# Bacterial peroxidase minibinder: design rounds

Target: a bacterial peroxidase, possibly one domain of it.

Target sequence: MSDVQQGILTPIDTAARYLTFTISNDGNVAAALAALREIVDGRDTVVGFGHALAAHLGHPVPGLTEFPAFAVKDRTLPATPADVWVWLRGGDRGEIVLRARAIERALAPAFALQDAVDGFRYSNDRDLSGYEDGTENPEGDDAVAAAIVMGQGAGLDGASFVAVQQWLHDFDQMERIPSGDMDNIIGRRRSDNEELDDAPEFAHVKRTAQESFEPEAFMLRRSSPWSDARRAGLYFVAFGSSFRAFDVQMRRMSGAEDGIVDGLFRFTRPLTGAYFWCPPMKGGKLDLSALGL

Starting binder, 88 residues: GREERFALLLAAVARAVRGFPARQVRFERFKERYRDKLERLERRLRDAGGREAEAIAKKMKYIRQRGRSVVRIHAEKVEKLQREAAAQ

Here is the predicted structure of the unmutated complex.
């Protein structure tokens, strides 16, 4: 009987759908969340809640805040808060479609669907840029330590904080960038995933090296490629025992720490940005007691 | 070669962090986790064949490669502390 949404600790599946919802009728919120609780297992369907929803319920969650106003040079990165985030996991896209309809129906009395994104796996867990993704992801006990809240008491222990960003890749720009320059942007060779010894300071591996922060900034990534009819990129998902690891890494990537902007911004950009709190599990269902439910 | 150079860097950082207790704790924790990860994979590799053995070998390569980078990070952090202490 784990008090954790086990889908957080499970490697990504071959298919995914990500849903965000906002309050449309605040008189029905408790009833809609009760209905959601009855159909979510925390394994095949992972759920998180936004700061504004917790505040609306009168039960702010310690550590749950709004997504910050990050800036790259003179442009603000998107902050696109939502009230409910749902990650549907599986290997059967048809089943995911039907499960998403059931979730939307359960939430409909109080929540409107804001966005839906289809995710998938590519070529042995490569990003659509061709570089391997998740090479430095913590495993086993290290994954639990990075992602799961412990020592905060009943209703909070077993929870996780998640930062979510839908990144849009510029494939034409990637084609224009010479292969060696792409390797320098990432800090690894595409062909064999070897980390470069002489990578430039803007290399993504260097900007986000978890051990290079004080204190260290470990997080558990569960990102997937996404596409629609015309666009594609990476749906970034990072779980932590707080938002700190994501916050300090994004600040460094943006150049706020030292003026050096992460090379990723040369070919990709976020379209969204949101923070959610993923409650613990109790008796096989979401434990919503921290929200007063 | 590379393995000898790594061992020398490990020893040098181990000596340097003795003057900085918080850094020493973090470096010793890294060394313990690094060793434990490789030992677990080495045990699995002894019983593995085919594709499983290839996957384990690839993972061990990544852990060693990352270990070199992490030791350099610890070296940089302790060098900064040494410079700050000397400037007082």
């Amino acid at each position: 009987m784990s008090d954790v949404q086990q889908g957080i600790l499970t490697p990504i599946d071959t298919a995914a759908r990500y849903l965000t919802f906002t309050i449309s009728n605040d008189g029905n919120v408790a009833a809609a969340l009760a209905a959601l609780r009855e159909i979510v297992d925390g394994r095949d369907t992972v759920v998180g809640f936004g700061h504004a929803l917790a505040a609306h319920l009168g039960h702010p969650v310690p550590g749950l805040t709004e997504f910050p106003a990050f800036a790259v040079k003179d442009r603000t990165l998107p902050a696109t808060p939502a009230d409910v985030w749902v990650w549907l996991r599986g290997g059967d896209r048809g089943e995911i479609v039907l499960r998403a309809r059931a979730i939307e129906r359960a939430l409909a009395p109080a929540f409107a669907l804001q966005d839906a994104v289809d995710g998938f796996r590519y070529s042995n867990d490569r990003d659509l840029s061709g570089y391997e993704d998740g090479t430095e992801n913590p495993e086993g006990d290290d994954a639990v330590a990075a992602a799961i809240v412990m020592g905060q008491g009943a209703g909070l222990d077993g929870a996780s904080f998640v930062a979510v960003q839908q990144w849009l890749h510029d494939f034409d720009q990637m084609e224009r960038i010479p292969s060696g320059d792409m390797d320098n942007i990432i800090g690894r060779r595409r062909s064999d995933n070897e980390e470069l010894d002489d990578a430039p300071e803007f290399a993504h591996v260097k900007r986000t090296a978890q051990e290079s922060f004080e204190p260290e900034a470990f997080m558990l990534r569960r990102s997937s490629p996404w596409s629609d009819a015309r666009r594609a990129g990476l749906y970034f998902v990072a779980f932590g025992s707080s938002f700190r690891a994501f916050d300090v890494q994004m600040r460094r990537m943006s150049g706020a720490e030292d003026g050096i902007v992460d090379g990723l911004f040369r070919f990709t950009r976020p379209l969204t940005g949101a923070y959610f709190w993923c409650p613990p599990m109790k008796g096989g269902k979401l434990d919503l007691s921290a929200l007063g439910l | 070669g590379r393995e000898e150079r790594f061992a020398l860097l490990l020893a040098a950082v181990a000596r340097a962090v003795r003057g900085f207790p918080a850094r020493q704790v973090r470096f010793e924790r890294f060394k313990e986790r690094y060793r434990d990860k490789l030992e677990r994979l080495e045990r699995r590799l002894r019983d593995a064949g085919g594709r499983e053995a290839e996957a384990i070998a690839k993972k061990m390569k990544y852990i060693r490669q990352r270990g070199r980078s992490v030791v350099r990070i610890h070296a940089e952090k302790v060098e900064k502390l040494q410079r700050e202490a000397a400037a007082q």

Every effect on binding described here was judged from modelled structures of the complex and how their interfaces rated, not from experiments.

Round 1. The mutation was Lys59Ile, on the binder's third helix, and it brought a predicted loss against the starting design. Lys59 had formed a salt bridge with the target's Glu139. Ile59 made no steady contact with the target, and the binder's Arg66 now lay close to the target's Arg188, a pairing of like charges. The likely reason is that Ile has no charge with which to answer Glu139. The starting design remained the running best, with Lys at 59.

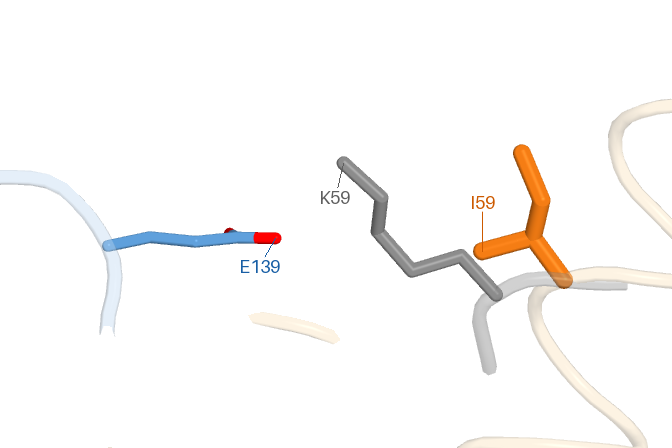
Close-up of Lys59Ile with the target's Glu139; the old side chain is gray, the new one orange and the target residue blue. The close-ups each come from a single predicted structure, whose polar contacts are dashed; only those that persist from model to model count as bonds in the text.

Round 2. Two mutations were made together, Lys37Glu + Ile73Ser, and the result was a large predicted loss. Lys37, on the second helix, had only a marginal contact with the target's Asp142, while Ile73, on the third, packed against the target's Glu211 and Ser212. The model of the double mutant was too uncertain for its new contacts to be read. Glu37 would put a negative charge near an acidic residue, and Ser73 offers much less surface for packing, so either could have contributed; the round cannot separate them. Neither was carried forward.

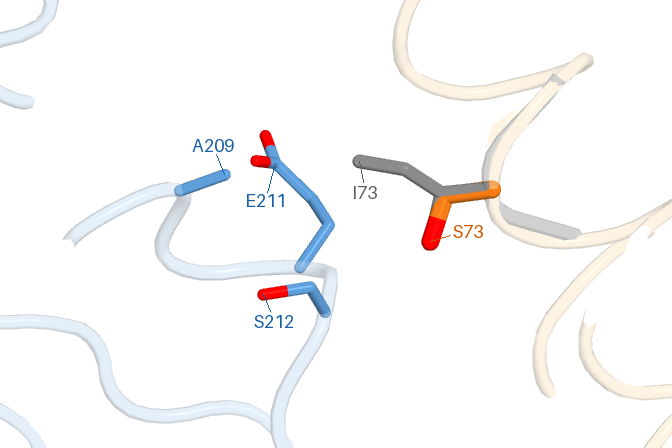
Close-up of Ile73Ser, laid onto the earlier design's pose, with the target's Ala209, Glu211 and Ser212.

Round 3. Arg66Ile, on the third helix, gave a predicted loss. Arg66 had been one of the busiest residues in the interface, with salt bridges to the target's Glu136, Glu195 and Glu211 and packing against Glu136. No reliable placement was predicted for the Ile variant, so its own contacts are unknown. The plainest inference is that an uncharged side chain cannot replace Arg among three acidic residues. Arg66 stayed in the running best.

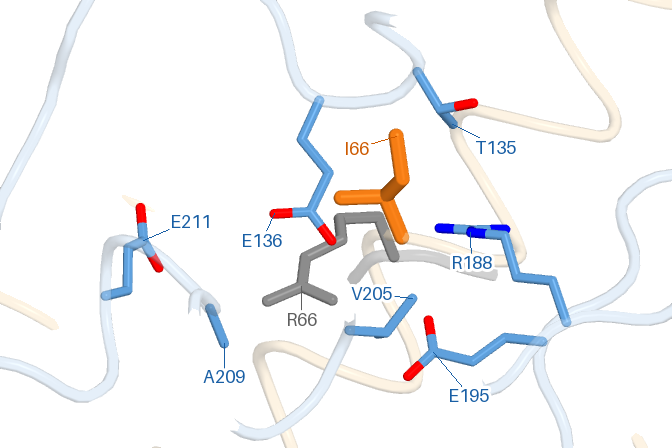
Close-up of Arg66Ile with the target's Thr135, Glu136, Arg188, Glu195, Val205, Ala209 and Glu211.

Round 4. With Lys58Tyr, on the third helix, the prediction was essentially unchanged. Lys58 had held the target's Glu132 through a salt bridge; Tyr58 held the same residue through a hydrogen bond and packing. Meanwhile the binder's Tyr62 lost its own hydrogen bond to Glu132. The new contact may simply have offset the ones given up, since Tyr can hydrogen-bond to an acid but brings no positive charge. With nothing gained, the running best kept Lys58.

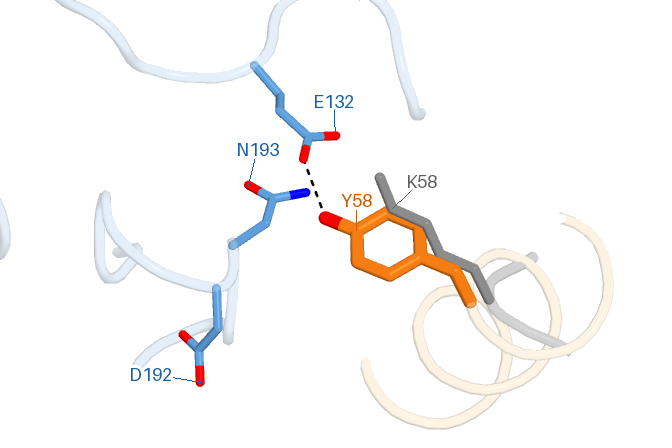
Close-up of Lys58Tyr with the target's Glu132, Asp192 and Asn193.

Round 5. Val70Leu, also on the third helix, produced a predicted loss. Both side chains packed against the target's Glu211, so the direct contact looked much the same before and after. The recorded difference lay nearby, where the binder's Gln65 lost its hydrogen bond to the target's Arg188. Leu is slightly larger than Val, and that extra bulk may have disturbed the neighbouring fit, though the contacts do not settle it. Val70 was retained.

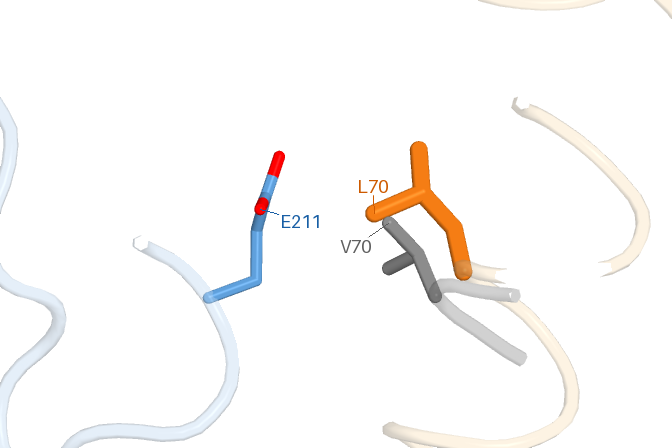
Close-up of Val70Leu with the target's Glu211.

Round 6. Phe30Gln, on the second helix, gave a predicted gain and became the new running best. Phe30 had made no steady contact with the target. Gln30 hydrogen-bonded through its side chain to the backbone of the target's Glu211 and to Glu216. The binder's arginines also changed partners: Arg2 added a salt bridge with Asp197, Arg33 exchanged Asp142 for Glu216, and Arg26 gave up its salt bridge with Glu216 while packing on Glu214. Lys77 lost a hydrogen bond to the backbone of Glu211. A polar amide probably suits this spot because it can hydrogen-bond where the Phe side chain cannot.

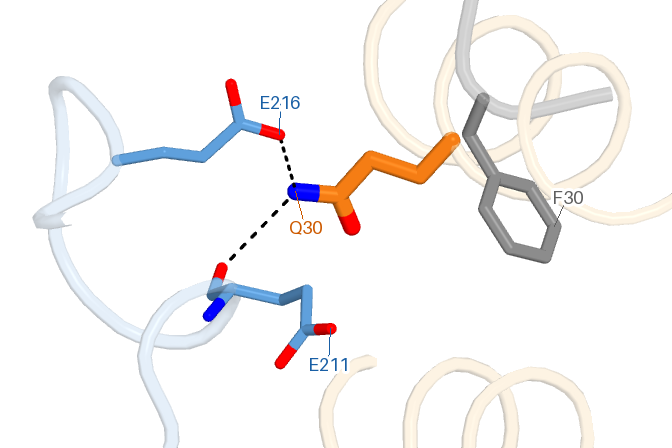
Close-up of Phe30Gln with the target's Glu211 and Glu216.

Round 7. Tyr34His, on the second helix, was a large predicted loss against the new running best. Tyr34 had both hydrogen-bonded to and packed against the target's Glu211. The His variant had no dependable predicted placement, so there are no new contacts to compare. His is smaller and lacks the Tyr hydroxyl, which may have cost the link to Glu211. Tyr34 was kept.

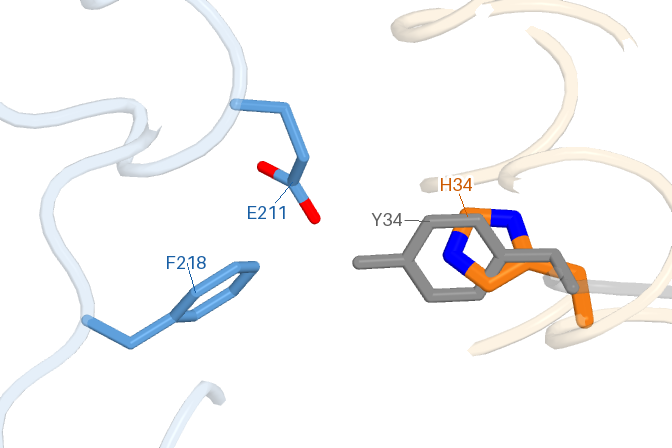
Close-up of Tyr34His with the target's Glu211 and Phe218.

Round 8. Arg2Leu, on the first helix, led to a large predicted loss. Arg2 had formed salt bridges with the target's Glu194 and Asp197, and Leu2 touched nothing steadily. Other contacts went too: the binder's Arg72 no longer packed on Asp197, Ile73 no longer packed on Glu211, and Glu76 lost its salt bridge with the target's Lys206. Only Gln30 gained, by packing on Glu216. Removing a positive charge that faced two acids is the likeliest cause. Arg2 stayed.

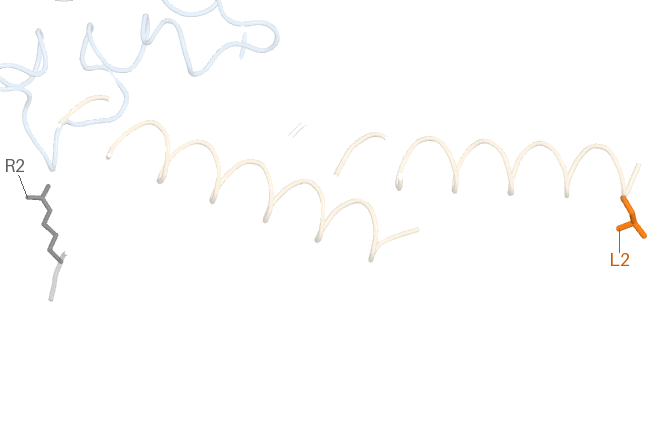
Close-up of Arg2Leu, with the old binder laid onto the new pose; no target residue is close enough to be drawn.

Round 9. The paired mutations Arg33Trp + Ile73Phe resulted in a predicted loss. Arg33, on the second helix, had a salt bridge with the target's Glu216, whereas Trp33 made only glancing contact with Asp142 and Glu211. On the third helix, Ile73 had packed on Glu211 and Ser212; Phe73 kept only Ser212. The binder's Lys77 also lost its salt bridge with Glu214 and a hydrogen bond to the backbone of Ser212. Losing the charge at 33 may have mattered, but the two changes cannot be untangled. Both were dropped.

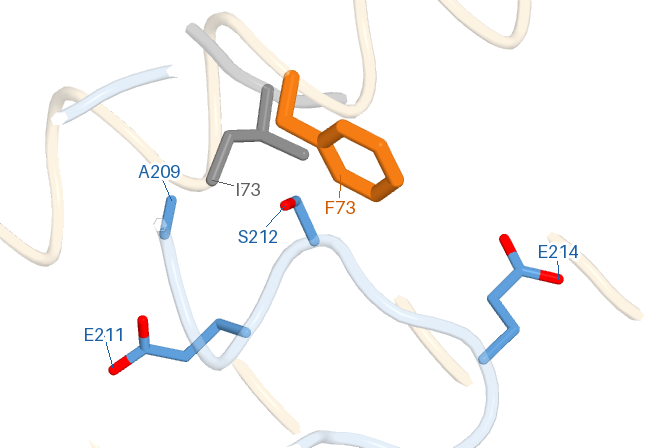
Close-up of Ile73Phe with the target's Ala209, Glu211, Ser212 and Glu214.

Round 10. Val70Thr returned to a position tried earlier and gave a large predicted loss. Val70 packed on the target's Glu211, while Thr70 scarcely reached it. The binder's Ile73 also stopped packing on Glu211, and Lys37 lost a salt bridge with Asp142. Thr is close to Val in size but more polar, so the change probably weakened a small greasy contact. Val70 remained in the running best.

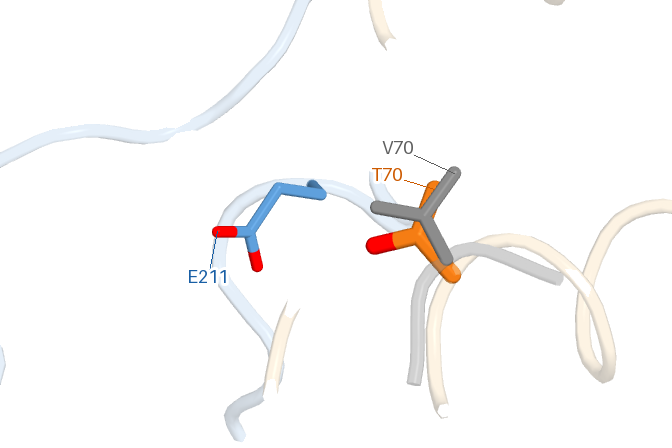
Close-up of Val70Thr with the target's Glu211.

Round 11. Arg66Glu reversed the charge at 66, and a large predicted loss followed. Arg66 still had its salt bridges with the target's Glu136, Glu195 and Glu211, although it also sat near the like-charged Arg188. The Glu variant could not be placed with confidence, so the contacts themselves show nothing further. Repulsion is the natural inference, since a negative side chain would face several acids. Arg66 was kept.

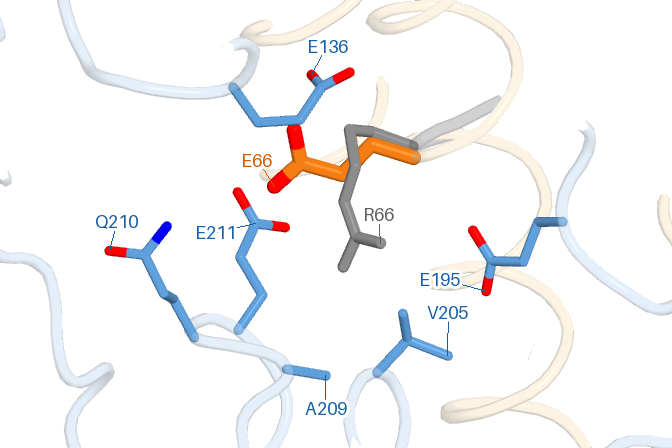
Close-up of Arg66Glu with the target's Glu136, Glu195, Val205, Ala209, Gln210 and Glu211.

Round 12. Lys59Ile came back, this time as Lys59Ile + Ser69Arg, both on the third helix. The pair gave a predicted gain and became the running best. Ile59 kept the packing on the target's Glu139 but not Lys59's salt bridge. Ser69 had offered one hydrogen bond to Glu195; Arg69 made salt bridges with Glu136, Glu195 and Glu211 and packed on Glu195 and Ala209, despite lying near Arg188. The binder's Arg66 moved away from Arg188, trading its salt bridge with Glu195 for a hydrogen bond to the backbone of Glu136, and Arg72 picked up Glu195. A new positive charge among acids is a plausible source of the gain, but this round alone cannot apportion it.

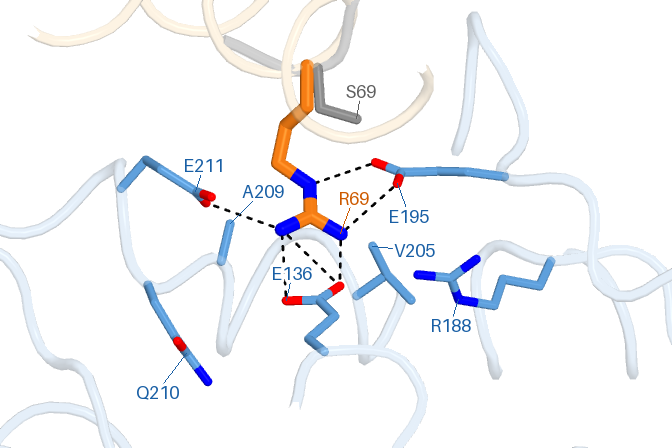
Close-up of Ser69Arg with the target's Glu136, Arg188, Glu195, Val205, Ala209, Gln210 and Glu211.

Round 13. Arg69Tyr was a large predicted loss. Tyr69 packed broadly, on the target's Glu195, Val205, Lys206 and Ala209, but all three salt bridges made by Arg69 were gone. The binder's Lys61 gained one with Glu194, while Tyr62 lost its hydrogen bond to Asn193 and Ile73 its packing on Glu211. Apparently the added aromatic surface did not make up for the missing charge. Arg69 stayed in the running best.

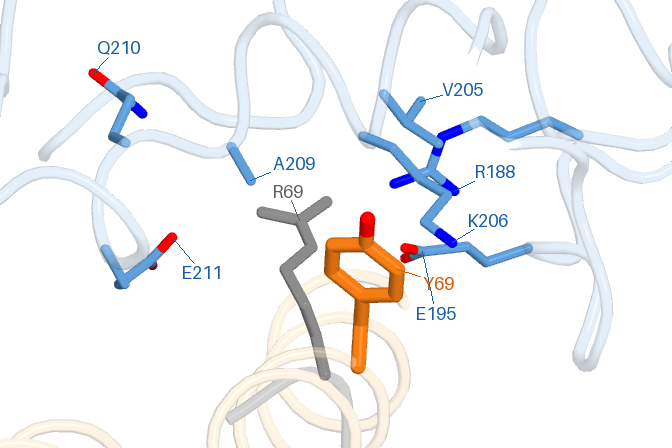
Close-up of Arg69Tyr with the target's Arg188, Glu195, Val205, Lys206, Ala209, Gln210 and Glu211.

Round 14. Tyr62Asn, on the third helix, yielded a predicted gain and was carried forward. Tyr62 had hydrogen-bonded to the target's Glu132 and Asn193 and packed on Thr135 and Asn193; Asn62 kept only the packing on Thr135. Around it, the binder's Lys61 gained a salt bridge with Glu194, and Arg2 a hydrogen bond to the backbone of Glu195. Arg66 now reached the backbone of Thr135 instead of Glu136, and lost its salt bridge with Glu211. The smaller side chain may have let its neighbours settle better, since its own contacts were fewer.

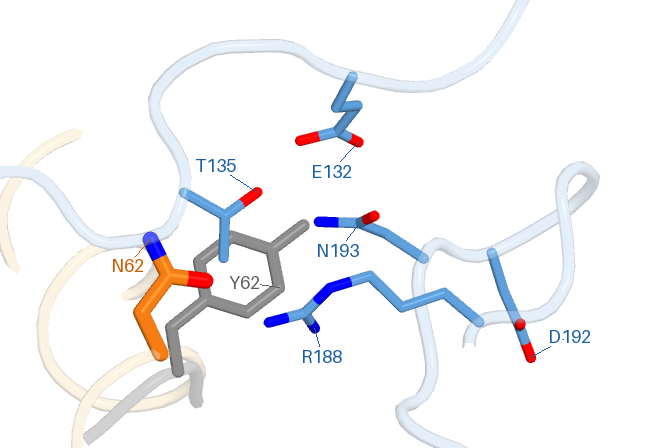
Close-up of Tyr62Asn with the target's Glu132, Thr135, Arg188, Asp192 and Asn193.

Round 15. Arg69Pro caused a large predicted loss. Of Arg69's contacts, only the packing on the target's Glu195 survived. The binder's Arg66 recovered a salt bridge with Glu195 but again sat close to Arg188, while Arg2 and Arg26 lost hydrogen bonds to the target's backbone. Pro has no charge and fits poorly within a helix, and either property could explain the result. Arg69 was retained.

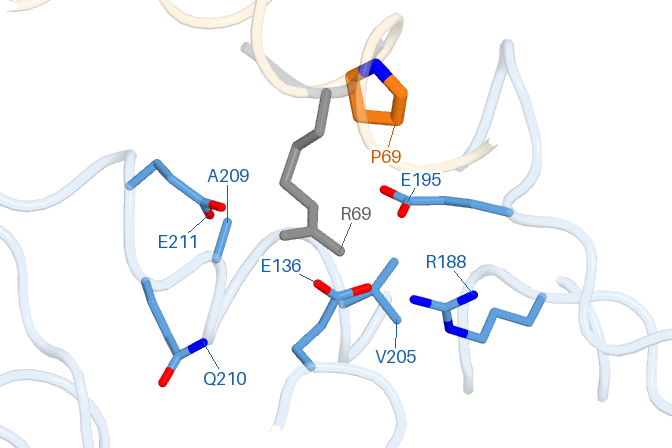
Close-up of Arg69Pro with the target's Glu136, Arg188, Glu195, Val205, Ala209, Gln210 and Glu211.

Round 16. Arg66His gave another large predicted loss at this position. Arg66 had salt bridges with the target's Glu136 and Glu139 and hydrogen bonds to the backbone of Thr135 and Asn137. His66 kept only Glu136, by a hydrogen bond and packing. The whole binder shifted in the model, and Arg2 lost its salt bridge with Glu194. His is shorter than Arg and often uncharged, so it was probably a poor stand-in. The running best kept Arg66.

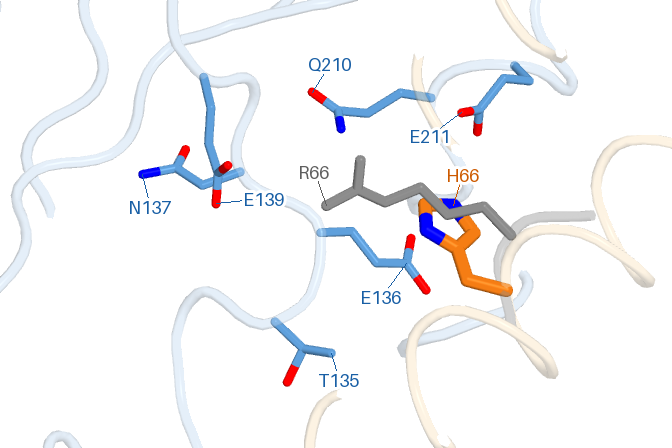
Close-up of Arg66His with the target's Thr135, Glu136, Asn137, Glu139, Gln210 and Glu211.

Round 17. Ile59Lys restored the original residue at 59, and the outcome was a large predicted loss. Lys59 regained its salt bridge with the target's Glu139, replacing Ile59's packing there. However, the binder's Arg66 lost its hydrogen bonds to the backbone of Thr135 and Asn137 while gaining a salt bridge with Glu211, and Glu76 lost its salt bridge with Lys206. The disturbance around Arg66 may outweigh the restored charge pair. Ile59 remained.

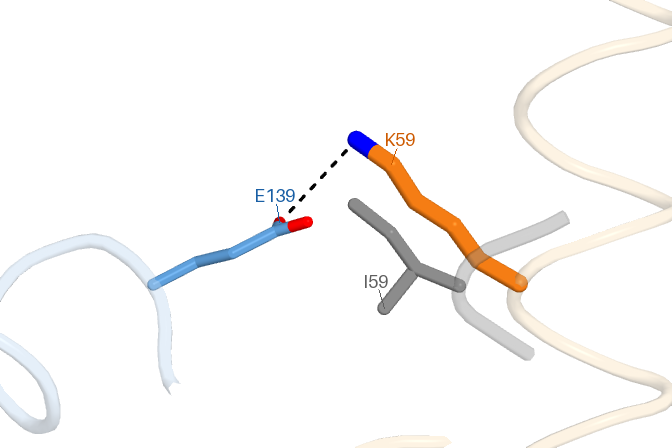
Close-up of Ile59Lys with the target's Glu139.

The overall best was therefore the design from round 14, carrying Phe30Gln + Lys59Ile + Tyr62Asn + Ser69Arg. It showed a large predicted gain over the starting binder, with a confidently modelled interface.

Final binder: GREERFALLLAAVARAVRGFPARQVRFERQKERYRDKLERLERRLRDAGGREAEAIAKIMKNIRQRGRRVVRIHAEKVEKLQREAAAQ

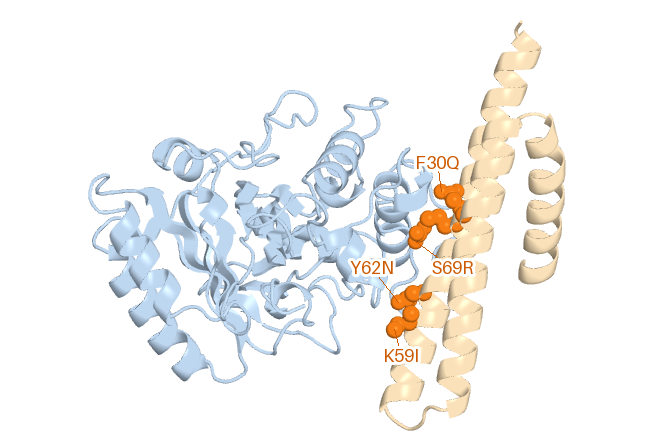
The whole final complex, with the target pale blue, the binder pale orange and the side chains that differ from the start shown as orange spheres.

What this target wants from a binder, according to the predictions, is positive charge set against its many acidic residues. Arg66 and Arg69 on the third helix carry much of the interface, facing Glu136, Glu139, Glu195 and Glu211. At 66, Ile, Glu and His were all predicted to be worse; at 69, Tyr and Pro were. Arg2 does similar work against Glu194 and Asp197, and Leu failed there.

Between the charges, the predictions favor side chains matched to each spot: Gln at 30, to hydrogen-bond with Glu216 and the backbone of Glu211; Tyr at 34, against Glu211; and Val at 70, where both the larger Leu and the more polar Thr did worse. At 62, Asn was preferred to Tyr despite making fewer contacts itself.

Position 59 warns against fixed rules. Ile lost to Lys in the starting design, yet Lys lost to Ile once the surroundings had changed. At 58, Lys and Tyr came out level, though only in the starting design. Arg33, Lys37 and Ile73 were altered only in pairs, so the case for keeping each is weaker. The predictions favor avoiding negative charge at 66 and not giving up an arginine's salt bridges for extra packing at 69.